# A nanobody against a type I restriction enzyme R protein N-terminal domain-containing protein

The target was a type I restriction enzyme R protein N-terminal domain-containing protein from Bacteroidota.

Target sequence: MFSPTPLNLPPFKARISKKNNAIYIFDELRKKELVLTPEEWVRQHWINYLSMIKNYPKALMNIEGGLRLNSLQRRSDLLIYNSKGHKIVLAEFKAPHVKITQKVFEQIANYNSVHRIPYLLVSNGINHYYCKVDFDRESYEFIEEIPAYEEIG

Starting nanobody, numbered sequentially: QVQLQESGGGLVQAGGSLRLTCALSERISDDDSLGWFRQPPGKEREFVASLSGSGDDSHYTDSVKGRFTISRDNAENTLYLQMNSLKTEDTAVYYCAALLFNFGRYSYFRRYWGQGTQVTVSS

Computed backbone of the complex, before any changes:
Amino acid sequence: MFSPTPLNLPPFKARISKKNNAIYIFDELRKKELVLTPEEWVRQHWINYLSMIKNYPKALMNIEGGLRLNSLQRRSDLLIYNSKGHKIVLAEFKAPHVKITQKVFEQIANYNSVHRIPYLLVSNGINHYYCKVDFDRESYEFIEEIPAYEEIG
Amino acid sequence: QVQLQESGGGLVQAGGSLRLTCALSERISDDDSLGWFRQPPGKEREFVASLSGSGDDSHYTDSVKGRFTISRDNAENTLYLQMNSLKTEDTAVYYCAALLFNFGRYSYFRRYWGQGTQVTVSS
Repeated sequence: MFSPTPLNLPPFKARISKKNNAIYIFDELRKKELVLTPEEWVRQHWINYLSMIKNYPKALMNIEGGLRLNSLQRRSDLLIYNSKGHKIVLAEFKAPHVKITQKVFEQIANYNSVHRIPYLLVSNGINHYYCKVDFDRESYEFIEEIPAYEEIG
Repeated sequence: QVQLQESGGGLVQAGGSLRLTCALSERISDDDSLGWFRQPPGKEREFVASLSGSGDDSHYTDSVKGRFTISRDNAENTLYLQMNSLKTEDTAVYYCAALLFNFGRYSYFRRYWGQGTQVTVSS
């Protein structure tokens, strides 16, 4: 029986398996089983929410590194593209017990000074933060929700 | 709008030291962040070091750890970058930067840049 911390996100029917004394979750994006960690639990909930509720195509989602300024830039984060190949959303996920602080936004801003991604999503599964980027002012405005794909794609 | 002005750049031989200074036009809060970036010739601007507004928390890119020290003088409202054991690959235009958080009816955070100062490390 697997019963992780309840999240402030709609539940979904995750593909869970147990082997070698570890619990695994199937990741549709990478087409493989991953060790289920609290952070991975958050990430998989967001992939489901973004695809099923906000209509972001899974085919345009990519878990490739390049975030965490001041650490390895190759950490996996969720990047979402539009059909023209532009990066439109950069997401950073934390485990539910990790407090989201200004440090996370500083790290994202440092990364984004080069990559110029117009929307940011930061979440620990309990608290969610969204920013719209004004590139002319290098300003990040906190907004109330991530827009649907149809609005920004 | 905070204004940032760098000084202290110049020509220095490899192995030498240089201290960069950044004057800020306004005081910043503990929630804000200050930092140094650099743009090597023909390359994109890259992160060098950051310091929290409180002065308690600093971070460095791996290539400068142990050689560069970021610090500030609260009384003079000034940010420093002490660069020791300089290498030719440290040659770049160095930029002072601030990231200011505004909490109110509209919440946002915004990056501000200085004009840059050239550092050239000769072999």

All structures and binding effects here are computed predictions, not measurements.

## D31L/R111A

With D31L/R111A, the modelled complex seemed far more loosely bound than the start. In CDR3, R111 had hydrogen-bonded to target N110 and paired backbones with target E138, while D31 in CDR1 only grazed target Q102. The variant had no reliable pose. Alanine lacks arginine's reach and polar tip, a plausible cost, though the leucine may also have contributed.

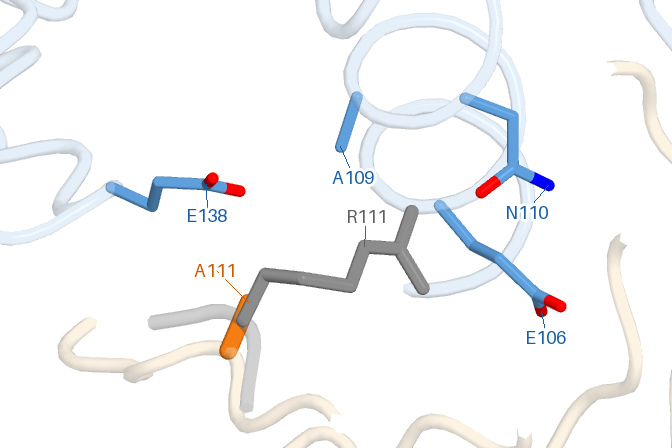
R111A is overlaid on the earlier pose near target E106, A109, N110 and E138, with the old side chain gray, the new orange and the target blue. Dashes in these pictures mark polar contacts in a single prediction; the text goes by what most predictions agree on, which may be fewer bonds.

## L34V/F101W

Judged against the running best, still the start, L34V/F101W conferred improved predicted binding. F101 had rested against target Q102 and F105; the larger tryptophan kept both contacts and also reached target F142. Binder position 34 made no persistent contact with either side chain. Framework E44 and F47 gained packing on target V114 and N110, respectively, while binder S33 and S50 lost hydrogen bonds to target E106. Broader aromatic packing may explain the gain, although neither edit was tested alone. Both were carried forward.

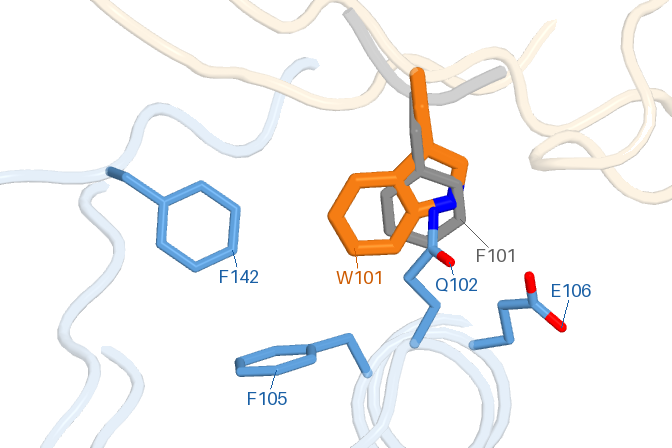
F101W is shown with target Q102, F105, E106 and F142.

## D31V/D57M

With D31V/D57M in place, the binder was predicted to underperform the running best by a wide margin. D57 in CDR2 had formed a salt bridge with target K103, which neutral methionine cannot make, and D31 had brushed target Q102 and E106. No dependable pose emerged to show which lost carboxylate mattered more.

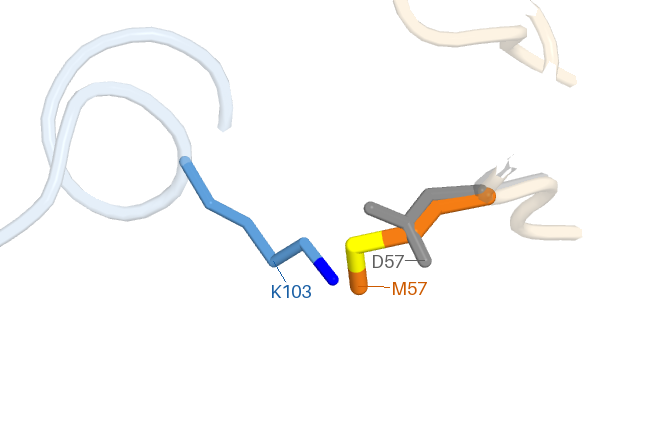
D57M is overlaid on the earlier pose beside target K103.

## D31Y/R110L

The computed outcome of D31Y/R110L was a large loss of binding. Binder R110 had lain against target R137 and S139, bringing two positive charges together. Leucine removed one charge, yet the variant could not be placed with confidence. Arginine's packing may have outweighed the repulsion, or tyrosine may have fitted poorly where D31 had barely met the target.

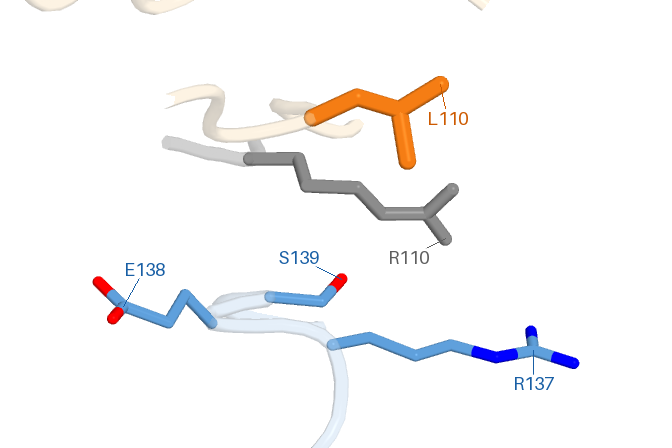
R110L is overlaid on the earlier pose near target R137, E138 and S139.

## S107N/R110Y

S107N/R110Y was likely a major setback for predicted binding. Binder S107 had shared a backbone hydrogen bond with target F142, and R110 had packed farther along the same target strand. Asparagine could in principle keep that bond and tyrosine could still pack, so the old contacts did not readily explain why no convincing pose remained.

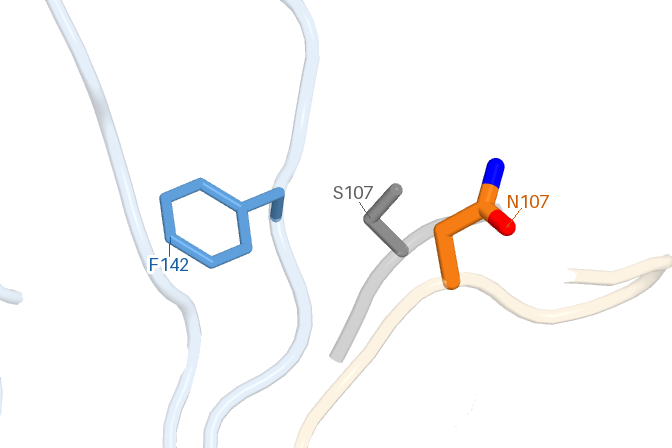
S107N is overlaid on the earlier pose beside target F142.

## L99D/F103Y

With L99D/F103Y, the modelled complex seemed more tightly bound. Binder F103 had scarcely reached target Q102, whereas tyrosine, with its added hydroxyl, hydrogen-bonded to it. D99 packed against target E106 as leucine had, but brought like charges close, so its contacts offered no obvious advantage. Binder S33 regained its hydrogen bond to target E106, against which W101 and F109 now also packed, though F109 left target F142. The new hydrogen bonds may have outweighed the repulsion, and this variant became the running best.

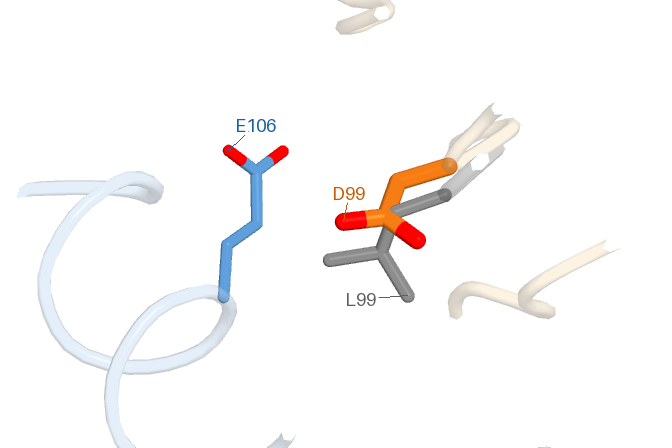
L99D is shown beside target E106.

## Y108F/F109L

Judged against the running best, Y108F/F109L conferred greatly diminished predicted binding. Binder F109 had spanned two elements of the target, touching helical F105, E106 and A109 while packing and pairing backbones with Y140 in the strand. Binder Y108 had leaned on target E141. The variant's placement was uncertain; leucine may have been too small to bridge helix and strand, although the loss of Y108's hydroxyl could also have mattered.

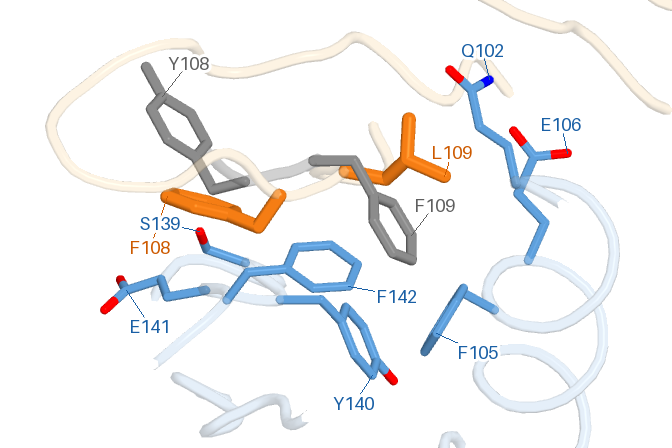
Y108F/F109L is overlaid on the earlier pose near target F105, E106, Y140 and E141.

## D31N/D99H

With D31N/D99H in place, the binder appeared roughly to match the running best in predicted binding. N31 preserved a backbone hydrogen bond that D31 by then made to target Q102. Histidine still packed on target E106, without the like charge, and gains elsewhere were accompanied by losses. Relieving the repulsion seemingly bought little in this pairing, and the variant was set aside.

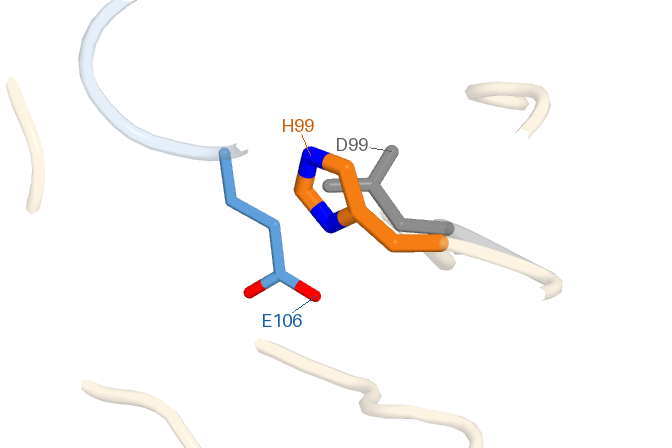
D99H is shown beside target E106.

## D31V/S33Q

The predicted outcome of D31V/S33Q was a large loss of binding. V31 made no lasting contact, giving up the bond to target Q102. The longer Q33 traded serine's hydrogen bond to target E106 for packing there and a bond to target N110, while framework F37 and R45 picked up target S113. These new contacts apparently did not make up for those lost.

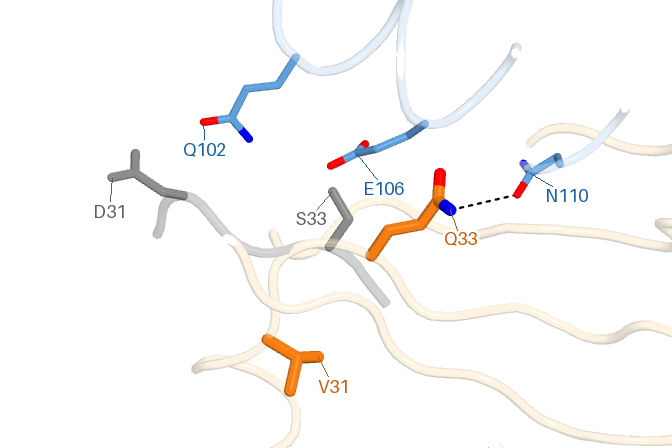
D31V/S33Q is shown with target Q102, E106 and N110.

## D99K/R111I

D99K/R111I was predicted to be a severe setback. Lysine might have complemented target E106 better than D99 did, but the variant found no reliable pose. Binder R111 had hydrogen-bonded to target N110 and to the backbones of target E106 and E138. Isoleucine's side chain cannot donate hydrogen bonds, which suggested the same weakness as in R111A.

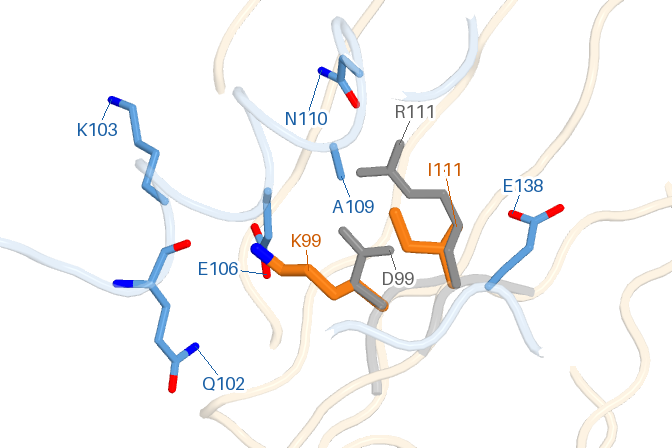
D99K/R111I is overlaid on the earlier pose near target E106, A109, N110 and E138.

## D31N/S107P

With D31N/S107P, the modelled complex seemed more tightly bound. N31 kept the backbone hydrogen bond to target Q102, and P107 kept serine's packing and backbone bond with target F142. Binder F109 lost its contact with target E106, so the contacts did not explain the gain. Proline can still accept a hydrogen bond through its carbonyl and may have stiffened CDR3 in a suitable shape, but its effect was not isolated. Both edits entered the running best.

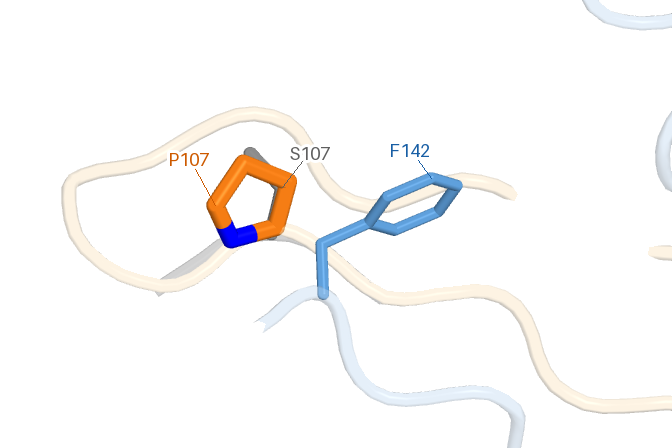
S107P is shown beside target F142.

## S33G/Y103G

Judged against the running best, S33G/Y103G conferred sharply diminished predicted binding. Binder S33 had hydrogen-bonded to target E106, and Y103 had both bonded to and packed against target Q102. Glycine removed both side chains and may also have loosened the loops; no well-defined pose survived.

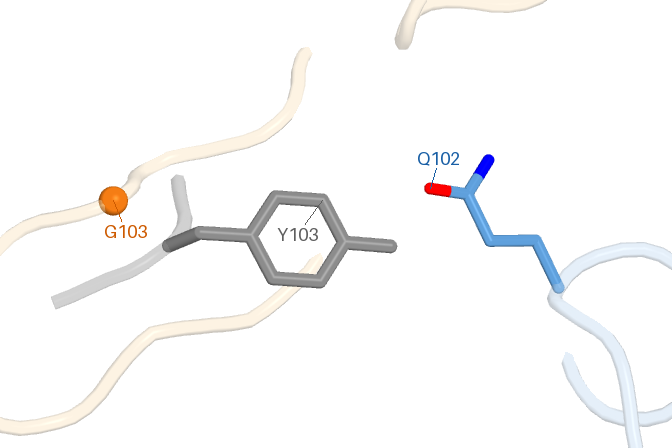
Y103G is overlaid on the earlier pose beside target Q102.

## Y103R/F109I

With Y103R/F109I in place, the binder was predicted to fall far short of the running best. The edits removed one ring from target Q102 and another from target F105, A109 and Y140, leaving the pose uncertain. As with F109L, an aliphatic side chain may have been a poor substitute for phenylalanine, though each came with a second edit.

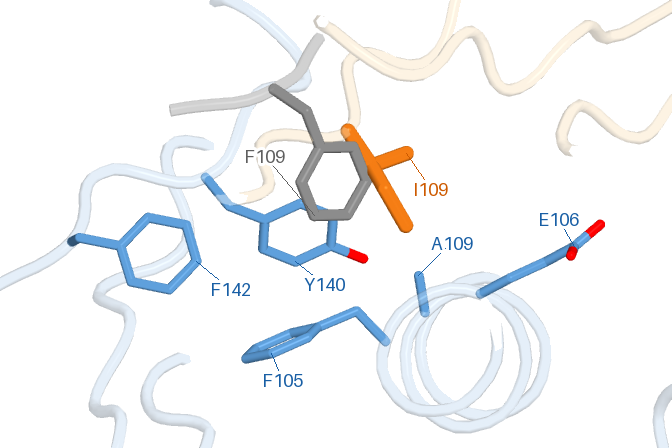
F109I is shown with target F105, E106, A109, Y140 and F142.

## S33Y/W101N

The computed outcome of S33Y/W101N was a steep loss of binding. W101 had covered target Q102, F105, E106 and F142 and, like S33, hydrogen-bonded to E106. Asparagine offers far less surface, and tyrosine may have crowded the space serine occupied. Without a trustworthy pose, the two effects could not be separated.

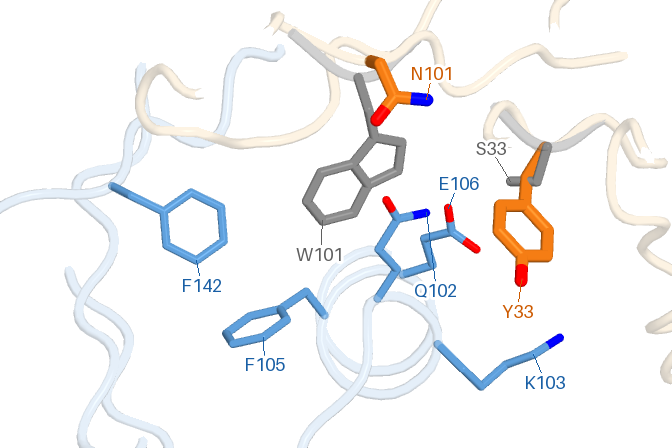
S33Y/W101N is overlaid on the earlier pose near target Q102, F105, E106 and F142.

## N31D/R111N

N31D/R111N was likely a large setback for predicted binding. No reliable pose remained, although earlier running bests had accommodated D31, so suspicion fell mainly on R111N. Asparagine is polar but was probably too short to reproduce arginine's bonds to target E106 and N110.

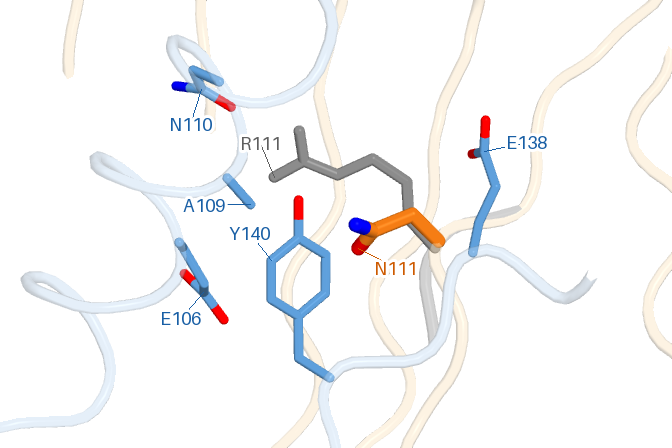
R111N is overlaid on the earlier pose near target E106, A109, N110, E138 and Y140.

## D99Y/W101V

With D99Y/W101V, the modelled complex seemed far more loosely bound. Valine presumably could not span target F105 and F142 as tryptophan had, echoing W101N, while tyrosine added bulk where D99 had met target E106. The variant's own contacts could not be assigned with confidence.

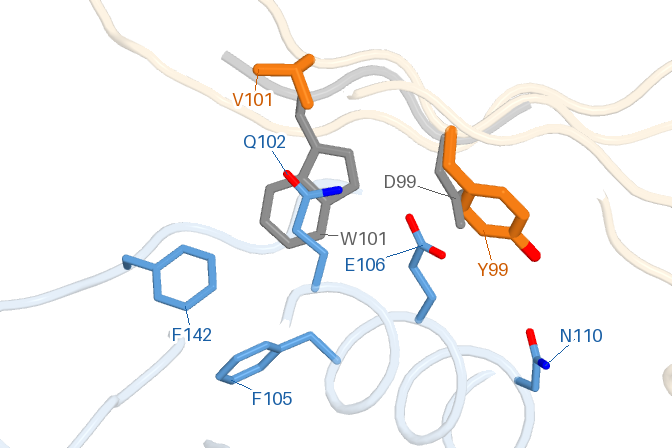
D99Y/W101V is overlaid on the earlier pose near target Q102, F105, E106, N110 and F142.

## The final design

The overall best carried D31N/L34V/L99D/F101W/F103Y/S107P. It had a confidently modelled interface and was predicted to bind far better than the start.

Final sequence: QVQLQESGGGLVQAGGSLRLTCALSERISDNDSVGWFRQPPGKEREFVASLSGSGDDSHYTDSVKGRFTISRDNAENTLYLQMNSLKTEDTAVYYCAADLWNYGRYPYFRRYWGQGTQVTVSS

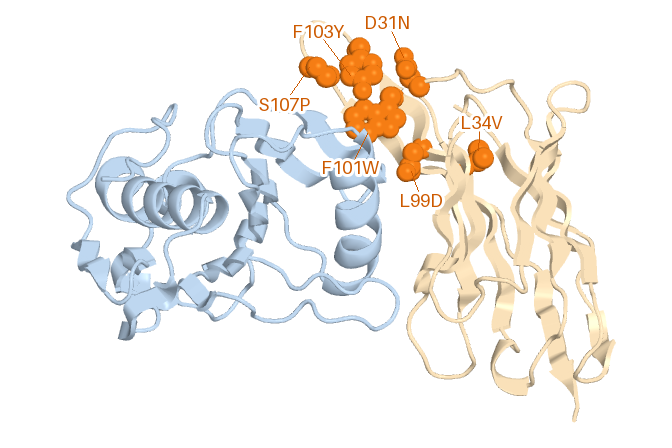
The final complex is shown with the target pale blue, the binder pale orange and side chains that differ from the start as orange spheres.

## What the target wants from a binder

The predictions favored a CDR3 that joined the target's Q102–N110 helical face to its E138–F142 strand. Binder positions 107, 109 and 111 paired backbones with the strand, with proline well accommodated at 107. Aromatic W101 and F109 packed across both elements, and the long, polar R111 bonded to the helix. Around this core, the favored binder offered tyrosine at 103 to target Q102 and a small hydroxyl at 33 to target E106. Binder position 31 accepted aspartate or asparagine, and 99 accepted leucine, aspartate or histidine.

The predictions disfavored variants that shrank W101, made F109 aliphatic, replaced R110 or R111, removed or enlarged the S33 side chain, stripped the ring from position 103, or put a hydrophobic residue at 31. Because edits came in pairs, these preferences remain inferences. Removing a like-charge pair never accompanied a predicted gain, so charge alone was a poor guide to this surface.